Mutations in a minibinder against a response regulator from Halalkalibacter oceani

A helix-borne phenylalanine, set among leucines, was the most distinctive residue of the binding site on this Halalkalibacter oceani response regulator. Lysine and arginine side chains bordered this nonpolar patch, and a strand with two consecutive tyrosines ran nearby. All structures and outcomes reported here are model predictions, plausible but untested by experiment.

Target sequence: MERILICDDSRFIRSVLKDIFVKLGHTVIDEVSNGAEAIQAYEYYQPSLVTLDLEMPGIDGIRALQLLVTSFPKAKVIIISGNRNKELLFESLRSGAKYYISKPVTEDKIIDAFRKLNISTS

Starting minibinder, 83 residues: SSEEEREELKKLMLKMAVKAGKKHGVSEKEVREKLDEIFDEQKEGLTPLLVSAQLAKRAPNKKFENMVKDLGDEVLDEHLANQ

In silico complex, binder last:
């Protein structure tokens, strides 16, 4: 069972993700809407998994990822984004992201990613 | 089994990276050495995306780095096509 932090500036997207993660038997311990909040929430809650949107306002997406991984080397971060820019996506993986899921988000995409990462889907 | 899946992944990544490495002057030996390091260090959760990113982190020179950029583009294309 994972303890998940959701970082996305869209309340709708966070609601969709939460419903999927809870259905799959995980706990959503916090939801945040920007990178600075993600760092603070990670430090406080010590989540086992973070989902991070790269399309949040400003330039915080990739910088937040880099700071999370350097500050918390064991952090597991999955990128969930509508941005299909391959250089940005590959840079996020180089920076320490474990996987990438394209929007729109579906239960099947989450299940596939979790299985590939050995995260429970039941 | 997960061990069979890891071996298949390693073989796939070797094939793809060697192909990309020919264009950049990267030998099969260099590729195999870095793949061995990655698979020895990380026992679970490896995917083509992660292996490609790990190769980039371990790139010893510019030729290897350029090979990994081409490899990464191909792996991302396949990943996005399956989403």
């Amino acid at each position: 069972m994972e303890r998940i932090l959701i970082c996305d500036d869209s309340r709708f997207i966070r609601s969709v993700l939460k419903d999927i993660f809870v259905k799959l038997g995980h706990t959503v311990i916090d939801e945040v809407s920007n990178g600075a909040e993600a760092i603070q929430a990670y430090e406080y809650y010590q989540p086992s998994l973070v989902t991070l949107d790269l399309e949040m306002p400003g330039i915080d997406g990739i910088r937040a990822l880099q700071l999370l991984v350097t500050s918390f080397p064991k952090a597991k971060v999955i990128i969930i984004s509508g941005n299909r820019n391959k250089e940005l996506l590959f840079e996020s993986l180089r920076s320490g992201a474990k996987y990438y899921i394209s929007k729109p988000v579906t239960e099947d995409k989450i299940i596939d990613a979790f299985r590939k990462l050995n995260i429970s889907t039941s | 089994s997960s061990e069979e899946e890891r071996e298949e992944l390693k073989k796939l990544m070797l094939k793809m990276a060697v192909k990309a490495g020919k264009k950049h002057g990267v030998s099969e030996k260099e590729v195999r050495e870095k793949l061995d390091e990655i698979f020895d260090e990380q026992k679970e959760g490896l995917t083509p995306l992660l292996v490609s990113a790990q190769l980039a982190k371990r790139a010893p020179n510019k030729k290897f780095e350029n090979m990994v950029k081409d490899l990464g583009d191909e792996v991302l294309d396949e990943h996005l096509a399956n989403q």

In the starting model, binder helix 3 lay against target F90 and L93, while helix 4 met target K86, L89 and the strand bearing Y99 and Y100. Each round made one mutation in the binder and compared the result with the incumbent, the best design up to that point.

Round 1. L76→A shortened a helix 4 residue that had rested against target K86, L89 and F90. The mutation was predicted to stabilize the complex and was carried forward. Alanine touched only K86, and a few contacts elsewhere disappeared, but the backbone of binder L80 gained a hydrogen bond to target R84. Removing bulk may have let the helix settle more favorably against the target.

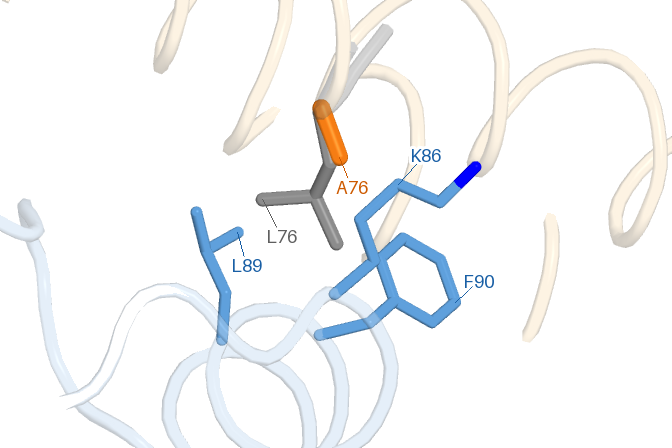
L76→A beside target K86, L89 and F90, with the old side chain in gray, the new one in orange and target residues in blue. Only one of the repeated predictions is pictured each time, with dashes for its possible hydrogen bonds; only those that persist from model to model count as bonds in the text.

Round 2. S52→V replaced a small polar residue of helix 3 that contacted target F90. Predicted binding was essentially unchanged, and serine stayed. Valine touched the same ring, and binder L50 regained a contact with target K98. Extra nonpolar surface here apparently offered little, perhaps because it reached no additional target residue.

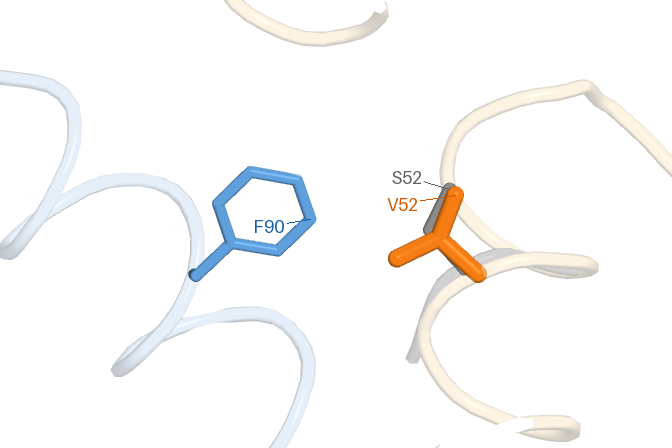
S52→V next to target F90.

Round 3. L80→M altered a helix 4 residue whose side chain met target R84 and L89 and whose backbone hydrogen-bonded to R84. Predicted binding was weaker, so leucine was retained. Methionine preserved these interactions and also reached target Y100. The contacts did not explain the loss, although ordering a flexible methionine may have carried a cost.

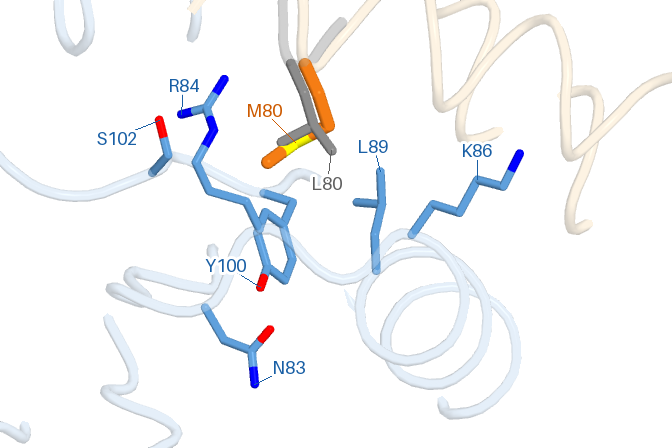
L80→M among target R84, K86, L89 and Y100.

Round 4. H79→Y exchanged a histidine that lay against target Y99 and formed a hydrogen bond to the backbone of target Y100. This was predicted to destabilize the complex severely and was discarded. The model could no longer place the binder reliably. Tyrosine is longer and lacks histidine's ring nitrogens, so it probably could not satisfy the strand backbone from the same position.

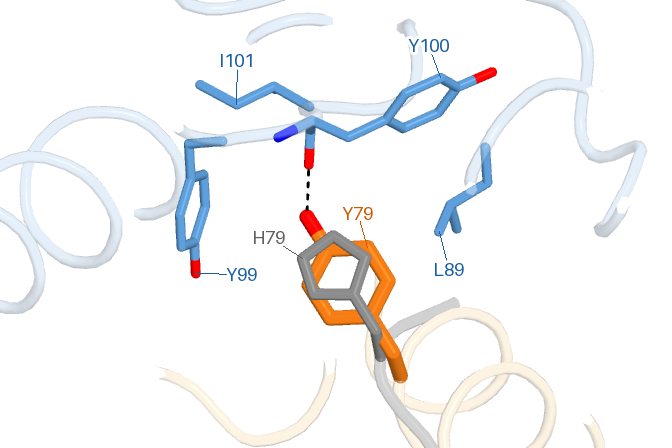
H79→Y near target L89, Y99, Y100 and I101.

Round 5. L50→H was made in helix 3, where the incumbent's leucine only grazed target A97. The mutation was predicted to be harmful and was dropped. Histidine made no persistent contact with the target. So little contact was lost that the cause remained unclear, though leucine's greater tendency to form a helix may have mattered.

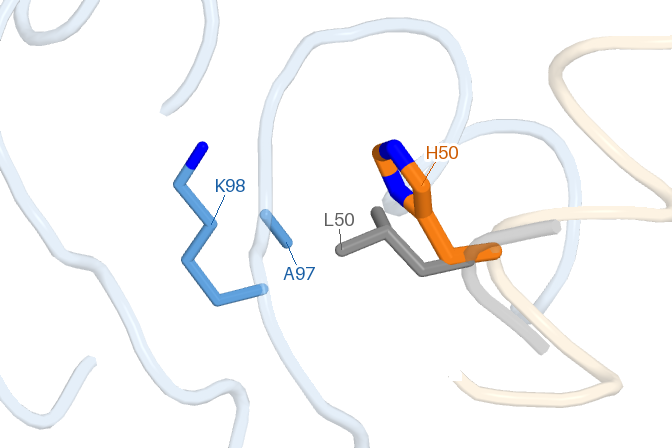
L50→H near target A97 and K98.

Round 6. L80→F returned to the leucine that touched target R84 and L89. Predicted binding was stronger, and this design became the incumbent. Phenylalanine kept both contacts and the backbone hydrogen bond while adding target N85, K86 and Y100. Elsewhere, binder L50 recovered its contact with target K98, whereas binder D77 and Q83 lost some packing. A broad, rigid ring probably filled the space between the target's loop, helix and strand better than leucine or methionine had.

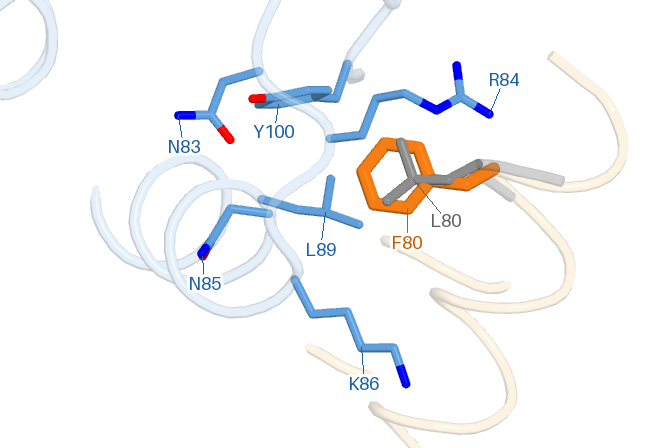
L80→F among target R84, N85, K86, L89 and Y100.

Round 7. A76→V enlarged the alanine, which by then contacted target K86 and F90. The complex was predicted to be destabilized, and alanine remained. Valine met K86 and L89 but not F90. Although helix 3 gained contacts, binder F80 lost target N85. The branched side chain, which is also less suited to a helix, may have nudged helix 4 out of position.

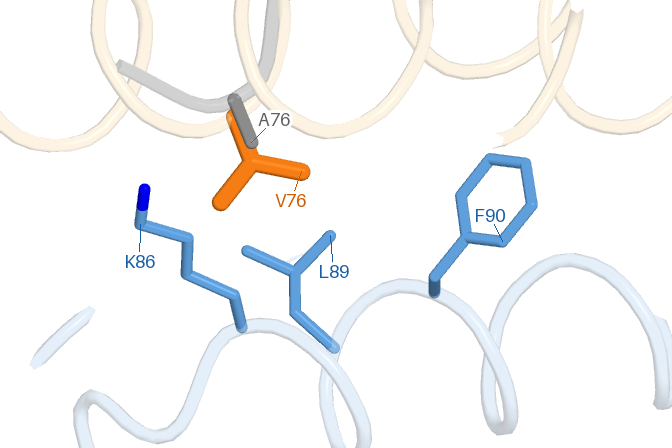
A76→V beside target K86, L89 and F90.

Round 8. L49→Q put a polar amide in place of a helix 3 leucine that lay against target L89, L93 and Y99. The mutation was predicted to be harmless but brought no gain, and it was not adopted. Glutamine only brushed target L89, F90 and L93, and binder L50 lost target K98. A new hydrogen bond from binder Q83 to the backbone of target Y100 may have offset the looser packing.

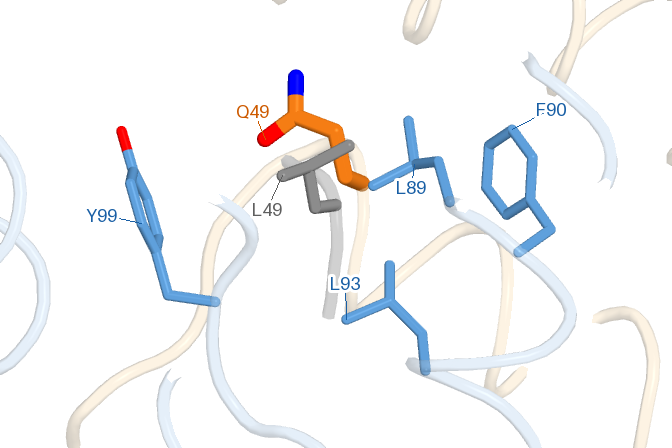
L49→Q facing target L89, F90, L93 and Y99.

Round 9. A76→Y introduced an aromatic ring where alanine had touched target K86 and F90. Predicted binding was weaker, and the incumbent stood. Tyrosine added target L89, while binder D73 formed a salt bridge with target K86 and binder D77 leaned against that lysine. These gains did not account for the result, which suggested that bulk at position 76 cost more than its contacts returned.

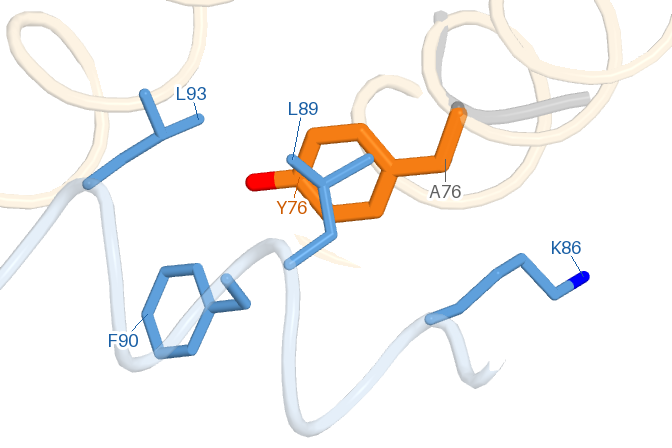
A76→Y beside target K86, L89, F90 and L93.

Round 10. A76→E placed a negative charge at the same alanine, next to target K86 and F90. It was predicted to be very harmful and was rejected. Glutamate touched K86 and L89, but the new salt bridge to K86 came from binder D73. Besides adding bulk, the mutation probably forced a carboxylate to shed water against a nonpolar surface without a direct partner.

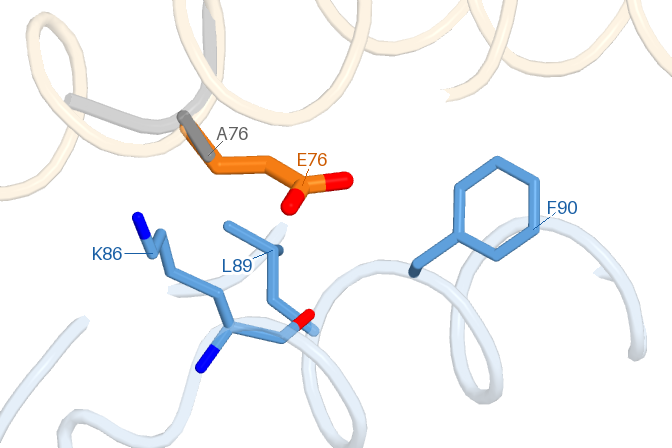
A76→E beside target K86, L89 and F90.

Round 11. F80→I removed the ring that spanned target R84, N85, K86, L89 and Y100. Predicted binding was much weaker, so phenylalanine was kept. Isoleucine reached only L89, the backbone hydrogen bond to R84 vanished, and binder L49 lost target L89 and Y99. A side chain that branches close to the backbone seemed both to underfill this space and to disturb the wider interface.

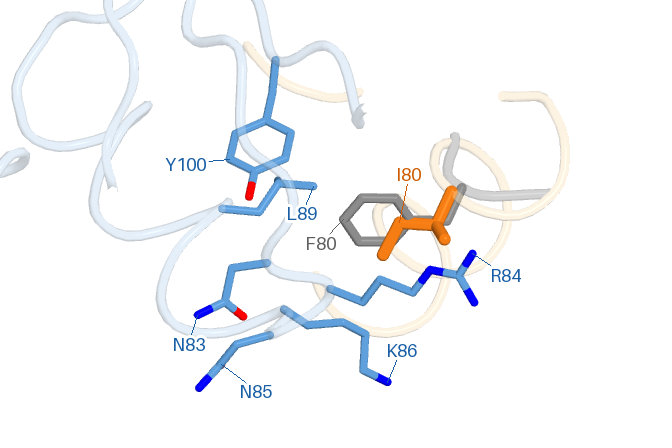
F80→I among target R84, N85, K86, L89 and Y100.

Round 12. E44→I changed a loop residue that had only marginal contact with target N118. The predicted effect was neutral, and glutamate was left in place. Isoleucine made equally little contact with N118. The position was probably too peripheral for either charge or hydrophobicity to count.

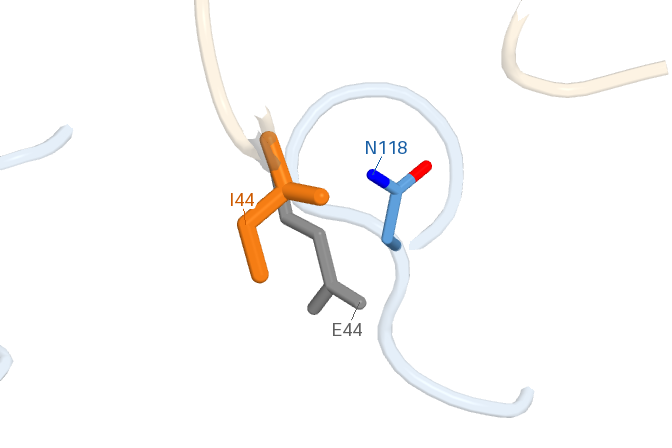
E44→I near target N118.

Round 13. A53→Y greatly enlarged a helix 3 residue that touched target L93. The mutation was predicted to destabilize the complex and was set aside. Tyrosine retained L93 and extended to target R94. The added contact gave no explanation for the decline, but the ring may have been too large to sit comfortably between the two helices.

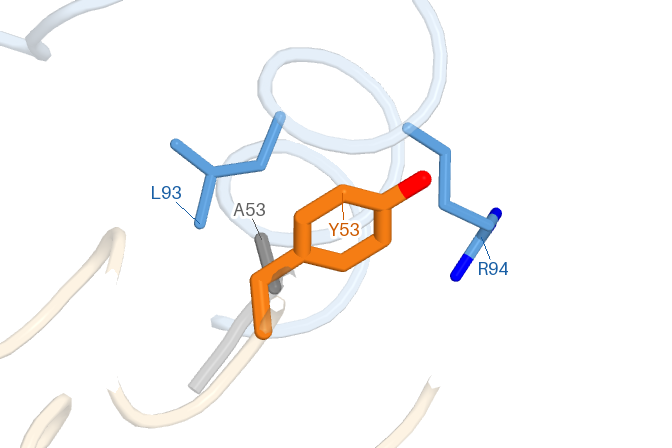
A53→Y against target L93 and R94.

Round 14. A53→V made a smaller addition to the same alanine opposite target L93. It was predicted to be helpful and entered the incumbent. Valine contacted target F90, L93 and R94, while binder L49 traded target Y99 for F90. Because tyrosine had also reached R94, the benefit more likely came from a compact nonpolar group fitting against F90 and L93 together.

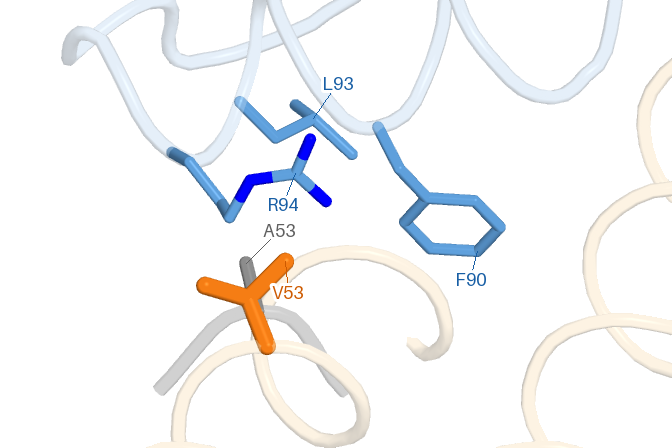
A53→V against target F90, L93 and R94.

Round 15. F80→L restored the original residue where the ring had contacted target R84, N85, K86, L89 and Y100. Predicted binding was weaker, and the reversion was not kept. Leucine held the backbone hydrogen bond but touched only R84 and L89. This mirrored round 6 and suggested that the ring's wider coverage still mattered with valine at position 53.

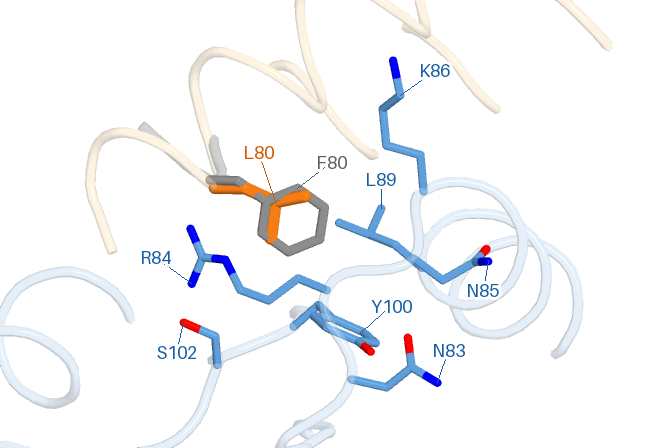
F80→L among target R84, N85, K86, L89 and Y100.

Round 16. L49→F enlarged the leucine that now rested against target L89, F90 and L93. The complex was predicted to be strongly destabilized, and leucine was retained. Phenylalanine touched only L89 and L93, and binder V53 lost its own contact with L93. Since glutamine had been tolerated earlier, the likely problem was a rigid ring that pushed helix 3 away from the target.

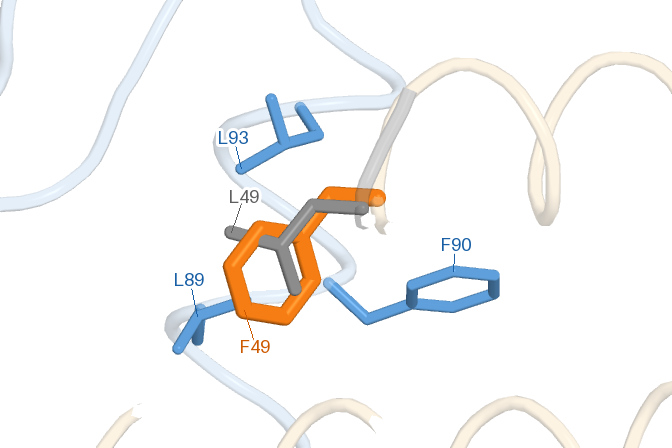
L49→F facing target L89, F90 and L93.

The best design overall was the one from round 14, which carried L76→A, L80→F and A53→V. Its predicted binding was much stronger than that of the starting design, and its interface was modelled with confidence.

Final sequence: SSEEEREELKKLMLKMAVKAGKKHGVSEKEVREKLDEIFDEQKEGLTPLLVSVQLAKRAPNKKFENMVKDLGDEVADEHFANQ

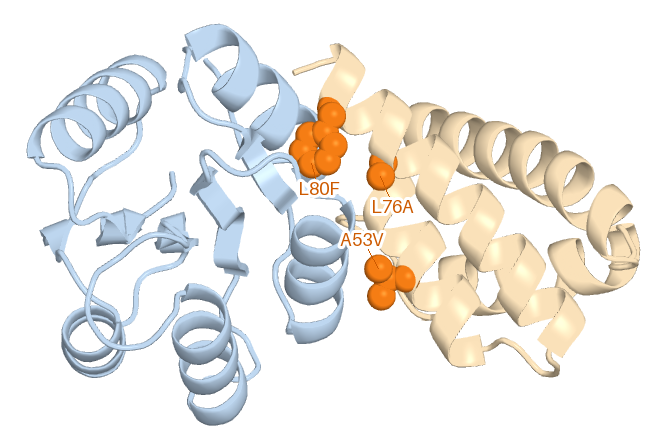
The whole final complex, with the target in pale blue, the binder in pale orange and side chains that differ from the start as orange spheres.

Against the target's L89, F90 and L93 patch, the predictions favored nonpolar side chains of closely matched size. Binder position 53 did best with valine and position 49 with leucine, although glutamine was tolerated there. Position 76 favored alanine over every larger residue tried, especially glutamate. Aromatic rings were disfavored at all three positions. Position 80, in contrast, favored phenylalanine, which spread from target R84 to Y100 and outperformed the aliphatic alternatives, particularly isoleucine.

Along the target strand, the predictions favored keeping binder H79 and its hydrogen bond to the Y100 backbone, and strongly disfavored tyrosine in its place. Binder D77 formed a salt bridge with target K86, binder Q83 hydrogen-bonded to target S102 and binder T47 touched target Y99, but none of these was varied. At the margins, leucine was preferred to histidine at binder position 50, and added hydrophobicity at 44 or 52 brought no predicted benefit. Overall, the predictions favored compact side chains against the target helix, an aromatic ring at position 80 and an intact hydrogen bond to the strand.